The target is a DUF3304 domain-containing protein from Gammaproteobacteria.

Target sequence: LIQERHGGASIVVHSVIDRPISYVYVNGNMGGNTFAFDGLNSGGSSAGPYRIEGDTVKIEWELDMTEEQEKSGFQFEKHTITLPMPKREKGQDNFYVLFLPDNQVMVRWVGWGIPGMKDVIDTYRTEK

Starting minibinder sequence: MIVLYQDDDITLYLDPQQVELPDGSYAPRYAYRVIDRATGEIANLGALSDVSEEVARERARRAARLAKRRIRRRRR

Backbone model:
Amino acid sequence: LIQERHGGASIVVHSVIDRPISYVYVNGNMGGNTFAFDGLNSGGSSAGPYRIEGDTVKIEWELDMTEEQEKSGFQFEKHTITLPMPKREKGQDNFYVLFLPDNQVMVRWVGWGIPGMKDVIDTYRTEK
Amino acid sequence: MIVLYQDDDITLYLDPQQVELPDGSYAPRYAYRVIDRATGEIANLGALSDVSEEVARERARRAARLAKRRIRRRRR
Repeated sequence: LIQERHGGASIVVHSVIDRPISYVYVNGNMGGNTFAFDGLNSGGSSAGPYRIEGDTVKIEWELDMTEEQEKSGFQFEKHTITLPMPKREKGQDNFYVLFLPDNQVMVRWVGWGIPGMKDVIDTYRTEK
Repeated sequence: MIVLYQDDDITLYLDPQQVELPDGSYAPRYAYRVIDRATGEIANLGALSDVSEEVARERARRAARLAKRRIRRRRR
């Protein structure tokens, strides 16, 4: 009997906070970075492939500063959180990580052609 | 693979790719990585789809600046 296993995965990073994120790690795998949310662009760069497995997932990230924020006295902030691993369905090869205000993080497995976390991200976008 | 930027601290690479989508079509993808020259380790990386090469280059350079800030902070 062959147990069904998922293939490798890409980490996709989105953010709706107005600070750059200088690094993201997912279970120790480098997931990349993103820039300060400007009301429209939440990021979406990817990294991989990796094997992202287990009952939990550890997310590590660092908040950087825009030039204006640095002038205002903001400091670098290192953060970590451990979350339950979301259920991964067949064909879901993208592990989305969304950074939210107040150091909250959402994670989801997402398949090809699916607008990943658009439902959540859209609540933070400004009108065109 | 293209060297977009290099100084004493880092090398920034850009790798233009064509990737096959699940439906069989092809799309451009731009992968980048920033190498810490002192250690040889990857300091930052990412890949972008559905963007122009110009946008990909700009984002890669911004990622390199974030990595340099981090590298310099750690070395002080």

All structures and binding effects described here were predicted by computation, and none was measured.

The first round applied R29Y+R59E+R73L to the binder. R29 had grazed target S46, R59 had rested on target F35 and hydrogen-bonded to N41, and R73 had formed a salt bridge with target E62 while lying against F76. Predicted binding was far weaker than for the starting design, which remained the reference. No reliable pose emerged, perhaps because the swaps removed a charge pair and reversed another interface charge.

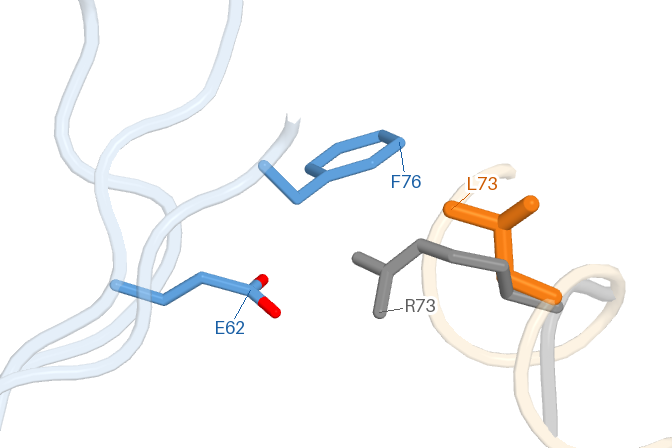
R73L overlaid on the reference pose near target E62 and F76, with the old side chain gray, the new one orange and target residues blue. These views use one predicted model apiece and draw its polar contacts as dashes; the text goes by what most predictions agree on, which may be fewer bonds.

Round 2 tried L45R+A63E, where L45 had lain against target M30 and A47, and A63 had brushed target N33 and F35. The variant ranked far worse and could not be placed with confidence. Both swaps put charge where a nonpolar side chain had faced the target, and burying an unpaired charge is usually costly.

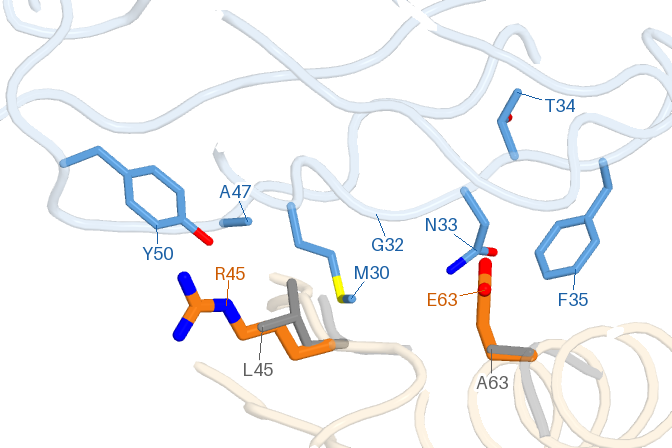
L45R+A63E overlaid on the reference pose, with target M30, N33, F35 and A47.

In round 3, A63L+R73H enlarged the alanine near target N33 and F35 and replaced the arginine that met target E62 and F76. Predicted binding was greatly reduced. L63 contacted target N33 and F35, with a backbone hydrogen bond to N33, while H73 kept only target F76 and binder R70 took over the salt bridge. Binder N44 and L66 lost their packing against target N33, suggesting that the leucine crowded its neighbors.

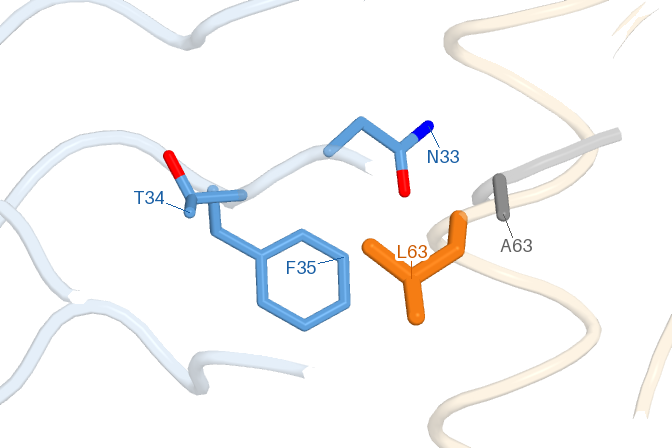
A63L beside target N33, T34 and F35.

Round 4 combined P22W+R69N. P22 had leaned on target W112, and R69 had formed salt bridges with target D64 and E70 while touching F76. The pair was predicted to be strongly deleterious and gave no dependable complex. A short, neutral asparagine probably could not serve this acidic patch, although losing the loop proline may also have mattered.

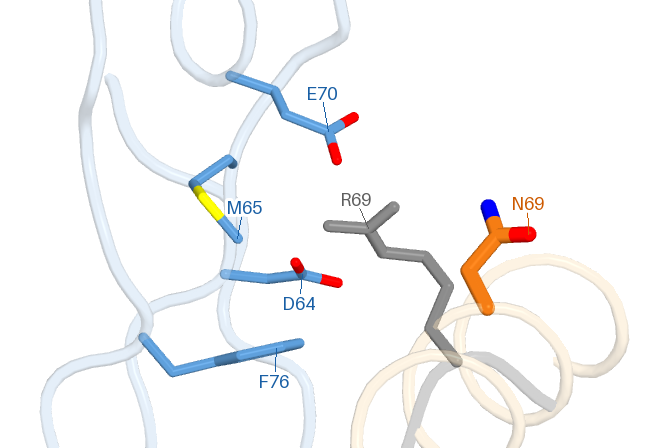
R69N with target D64, M65, E70 and F76.

L21F+R29W+L66H followed in round 5. L21 had contacted target W112, R29 had skimmed target S46, and L66 had nestled among target S22, N33, F35 and D64. This design underperformed badly in silico, and its binding mode was uncertain. A polar ring in the well-surrounded position 66 was a plausible cause, though inseparable from the other swaps.

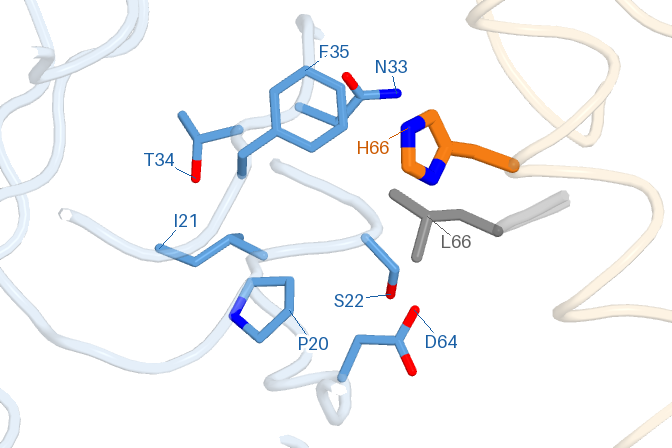
L66H among target P20, S22, N33, F35 and D64.

Round 6 introduced I42L+A47E. I42 had touched target M30, and A47 had made a backbone-to-backbone hydrogen bond with target S46. Predicted binding was much weaker. Both interactions survived, and E47 added packing against target S46, so the contacts did not explain the result.

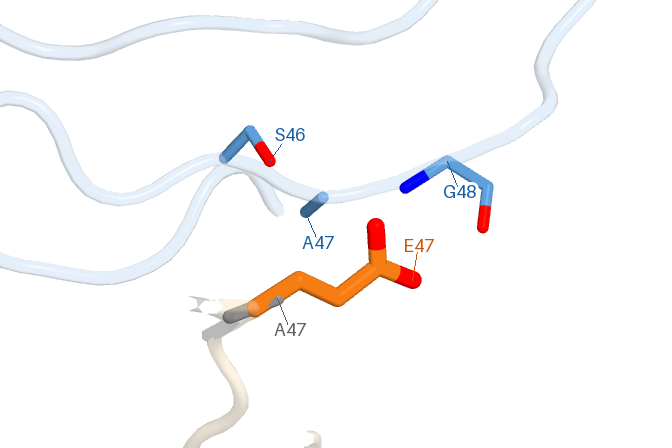
A47E alongside target S46, A47 and G48.

In round 7, A47Y+R62I+R69M changed that same alanine opposite target S46, the R62 that rested on target F35, and the R69 that engaged target D64, E70 and F76. It ranked far below the reference, with no trustworthy pose. As in round 4, removing the charge at position 69 was suspect, and tyrosine may have been too bulky where the two backbones paired.

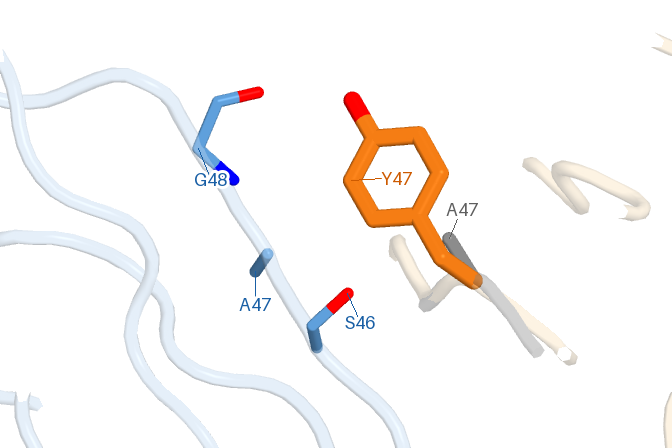
A47Y overlaid on the reference pose, with target S46, A47 and G48.

Round 8 made the swaps I10V+I42V+L48F. I10 had no lasting target contact, I42 had met target M30, and L48 had lain on target S45. Predicted binding was improved, and all three swaps were carried into a new reference. V42 still touched target M30, while F48 covered target G44 as well as S45. Binder N44 traded target N33 for G32 and the S22 backbone, and binder R59 reached target G43. A flat ring may have suited the backbone exposed by glycine, but its contribution was not isolated.

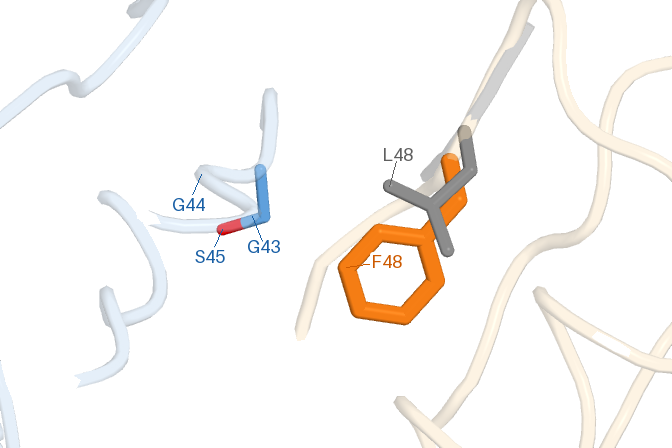
L48F next to target G43, G44 and S45.

Round 9 tested Y5H+N44S. Y5 had made no consistent contact, whereas N44 had touched target G32 and hydrogen-bonded to the S22 backbone. The design ranked worse. S44 only brushed target M30 and N33, and binder F48 lost target G44. Serine was probably too short to reproduce the amide's hydrogen bonding.

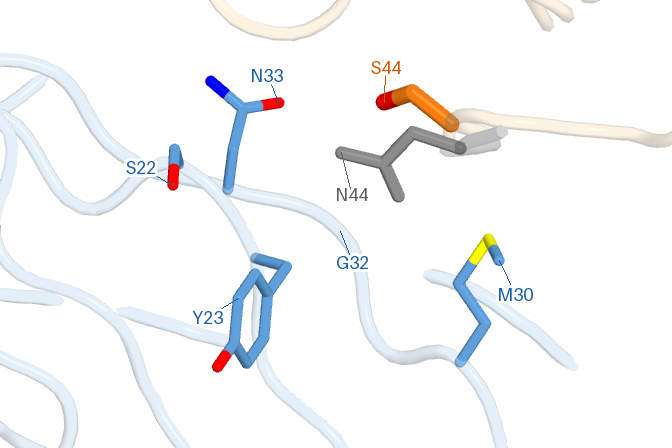
N44S with target S22, M30, G32 and N33.

With L21W+F48Q+R73W, round 10 altered the binder's contacts with target W112, with G44 and S45, and with E62 and F76, respectively. Predicted binding was sharply reduced. W21 stayed on target W112, Q48 scarcely reached target S45, and W73 moved to target Q75. Losing the salt bridge and the ring's packing could both have contributed.

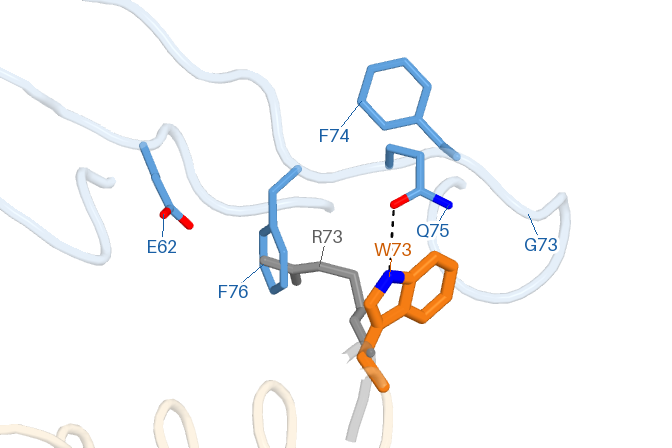
R73W near target E62, Q75 and F76.

Round 11 paired Q18E+F48Q, replacing a glutamine with no stable target contact and the ring that covered target G44 and S45. The combination was predicted to be highly deleterious. E18 found no partner, and Q48 merely grazed target S45. Binder N44 returned to target N33, and binder R59 lost target G43. In this model, glutamine apparently offered little in exchange for the ring.

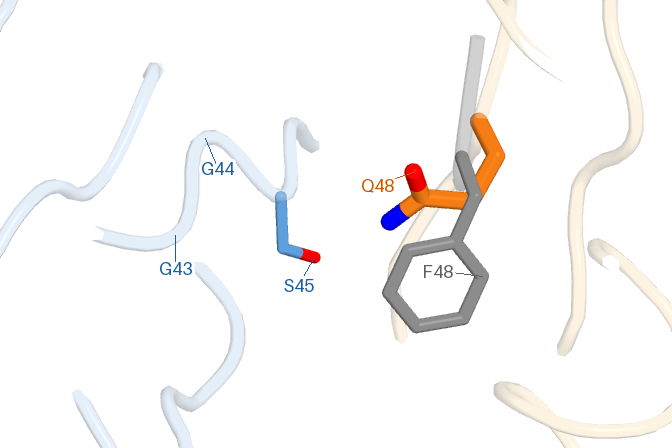
F48Q beside target G43, G44 and S45.

In round 12, F48Q+R74A again removed the ring from target G44 and S45, along with a helix arginine that had no persistent target contact. This variant underperformed by a wide margin in silico. Q48 lay loosely along target G43 to S45, A74 stayed off the interface, and binder N44 lost target S22 and G32. Packing given up without compensating hydrogen bonds was a possible reason.

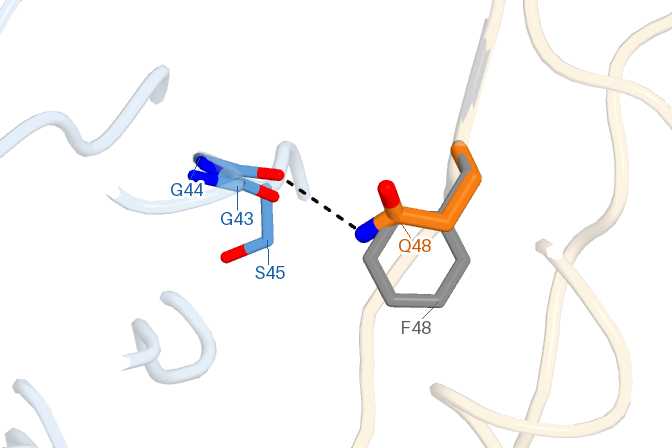
F48Q with target G43, G44 and S45.

Round 13 brought P22I+R29H+R59F. P22 had rested on target W112, R29 had lightly met target S46 and G48, and R59 had lain against target F35 and G43. Predicted binding was far weaker, and no convincing complex was found. The loop may have needed proline's rigidity, or position 59 a long, flexible, positive side chain.

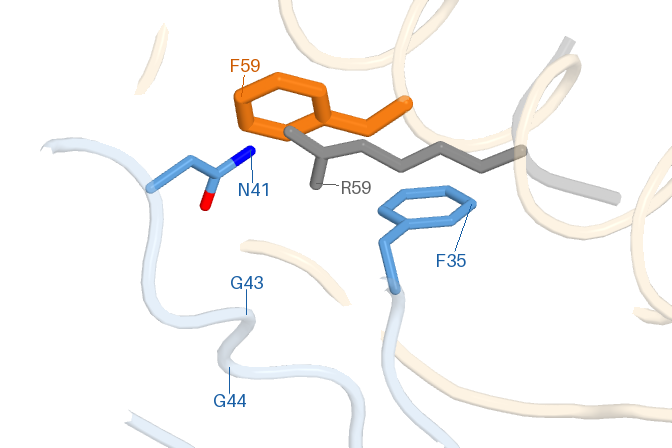
R59F near target F35, N41, G43 and G44.

Round 14 applied F48Q+R62Q+R69E to residues that had contacted, in turn, target G44 and S45, target F35, and target D64, E70 and F76. The result ranked far worse and lacked a reliable pose. Glutamate at position 69 would have faced the target's carboxylates, making repulsion a likely contributor.

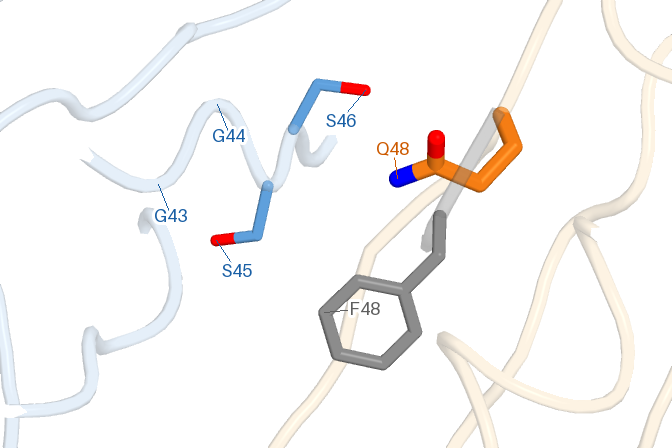
F48Q with target G43, G44, S45 and S46.

In round 15, F48Q+I71V replaced the ring over target G44 and S45 and trimmed a helix residue with no regular target contact. The design outperformed the reference in silico and took its place, with both swaps retained. Q48 now hydrogen-bonded to the backbone of target G43 and G44. Binder N44 bonded to target N33 instead of S22, and binder L66 regained that same asparagine.

An amide is a reasonable partner for exposed glycine backbone, yet F48Q had appeared in much poorer designs in rounds 10, 11, 12 and 14. V71 made no steady target contact either, so the contacts did not explain why glutamine engaged here. Any benefit seemed to depend on the rest of the binder.

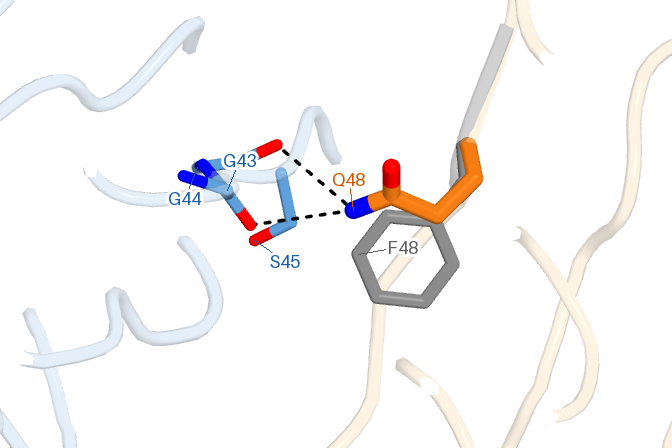
F48Q alongside target G43, G44 and S45.

Round 16 tried A63G+R70M, where A63 had sat just within reach of target N33 and F35, and R70 had leaned on target Y23. Predicted binding was greatly reduced, and the pose was unresolved. Glycine may have loosened the helix, while methionine lacked the positive charge that could suit an aromatic ring near target E62.

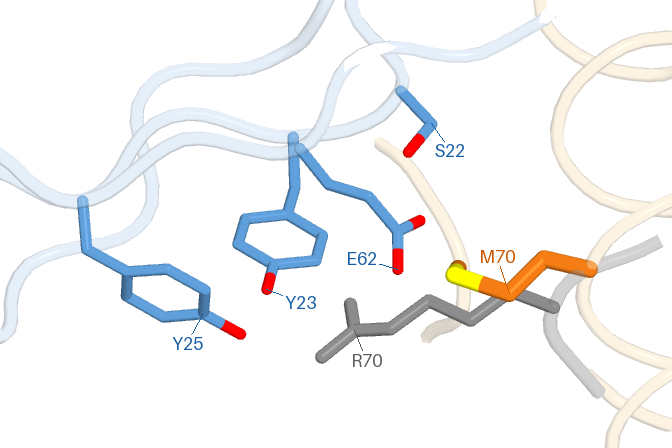
R70M with target S22, Y23, Y25 and E62.

Round 17 combined N44G+Q48L+L66M. N44 had hydrogen-bonded to target N33, Q48 had bonded to the backbone of target G43 and G44, and L66 had sat among target P20, S22, N33, F35 and D64. Together the swaps were predicted to be strongly deleterious. M66 kept the same neighbors, but G44 only skimmed target M30, and L48 settled on target S45. Binder D23 also lost its contact with target W112. The missing amide hydrogen bonds offered the simplest explanation.

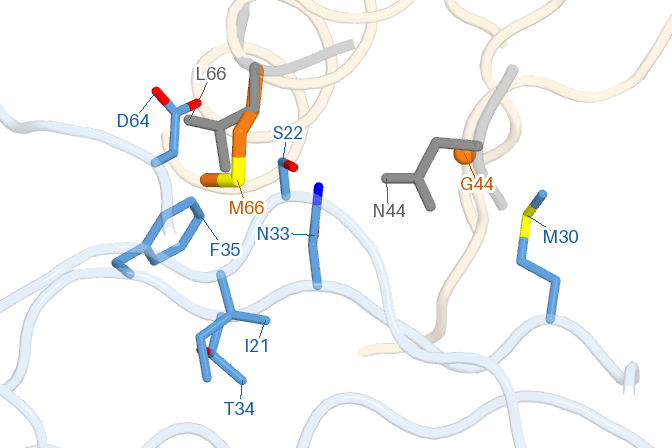
L66M and N44G with target S22, M30, N33, F35 and D64.

In round 18, R59E+R62V replaced the arginines lying on target F35, of which R59 had also reached target G43. The variant ranked far worse. V62 still met target F35, but E59 hardly touched F35 or N41. Binder Y32 and Q48 lost their hydrogen bonds to target N33 and G43, respectively, and binder D23 left target W112. These scattered losses suggested that the arginines had helped seat the whole binder.

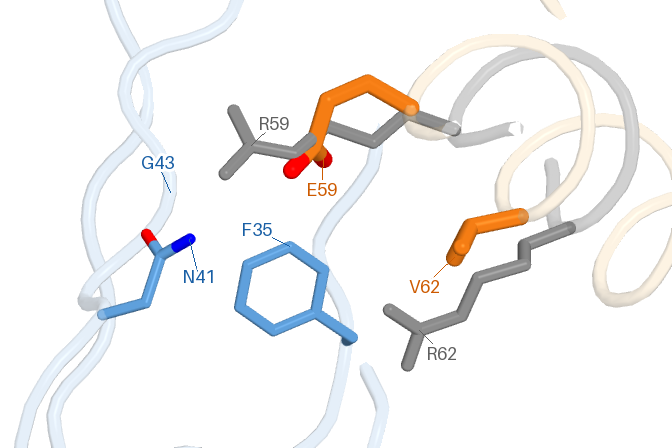
R59E+R62V near target F35, N41 and G43.

Round 19 tested R29G+L45M. R29 had been in marginal contact with target S46, A47 and G48, and L45 had pressed against target M30. Predicted binding was much weaker, with no dependable placement. Glycine could have destabilized its strand, or flexible methionine may have fitted less well than branched leucine.

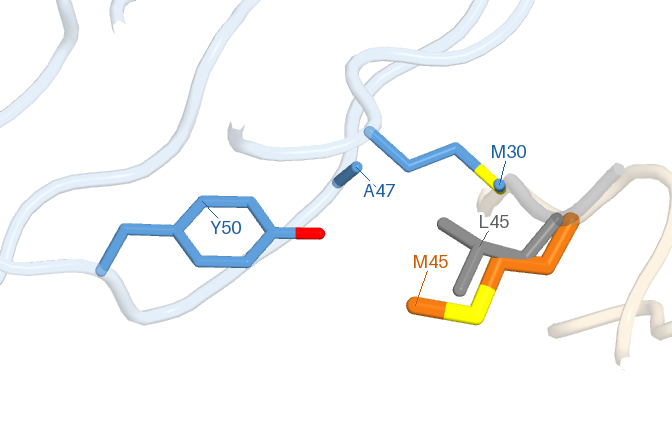
L45M overlaid on the reference pose, with target M30, A47 and Y50.

The best design overall came from round 15 and differed from the start by I10V+I42V+L48Q+I71V. It ranked far better than the starting design, and its interface was predicted with confidence.

Final sequence: MIVLYQDDDVTLYLDPQQVELPDGSYAPRYAYRVIDRATGEVANLGAQSDVSEEVARERARRAARLAKRRVRRRRR

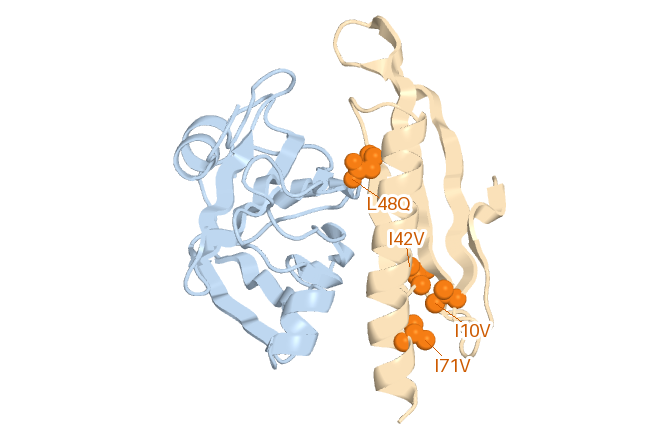
The whole final complex, with the target pale blue, the binder pale orange and side chains that differ from the start as orange spheres.

Along the binder's fourth strand, the predictions favored a small A47 paired with the backbone of target S46, an amide at position 44 for target N33, and a nonpolar L45 joining nearby V42 on target M30. Position 48 did best when it engaged the target's G43 to S45 stretch, through phenylalanine packing or, in one sequence context only, glutamine hydrogen bonds. Binder L21, P22 and D23 covered target W112, and binder Y32 hydrogen-bonded to target N33.

On the helix, the predictions favored a nonpolar L66, a small A63 and a set of arginines: R59 and R62 on target F35, R70 on target Y23, R69 against target D64 and E70, and R73 against target E62. They disfavored removing or reversing those charges, adding charge or bulk at binder positions 45, 47 and 63, shortening N44, replacing P22, and putting glycine into the strands or helix. Because every round changed several residues, these preferences were inferences from combinations, and none was established for a swap alone.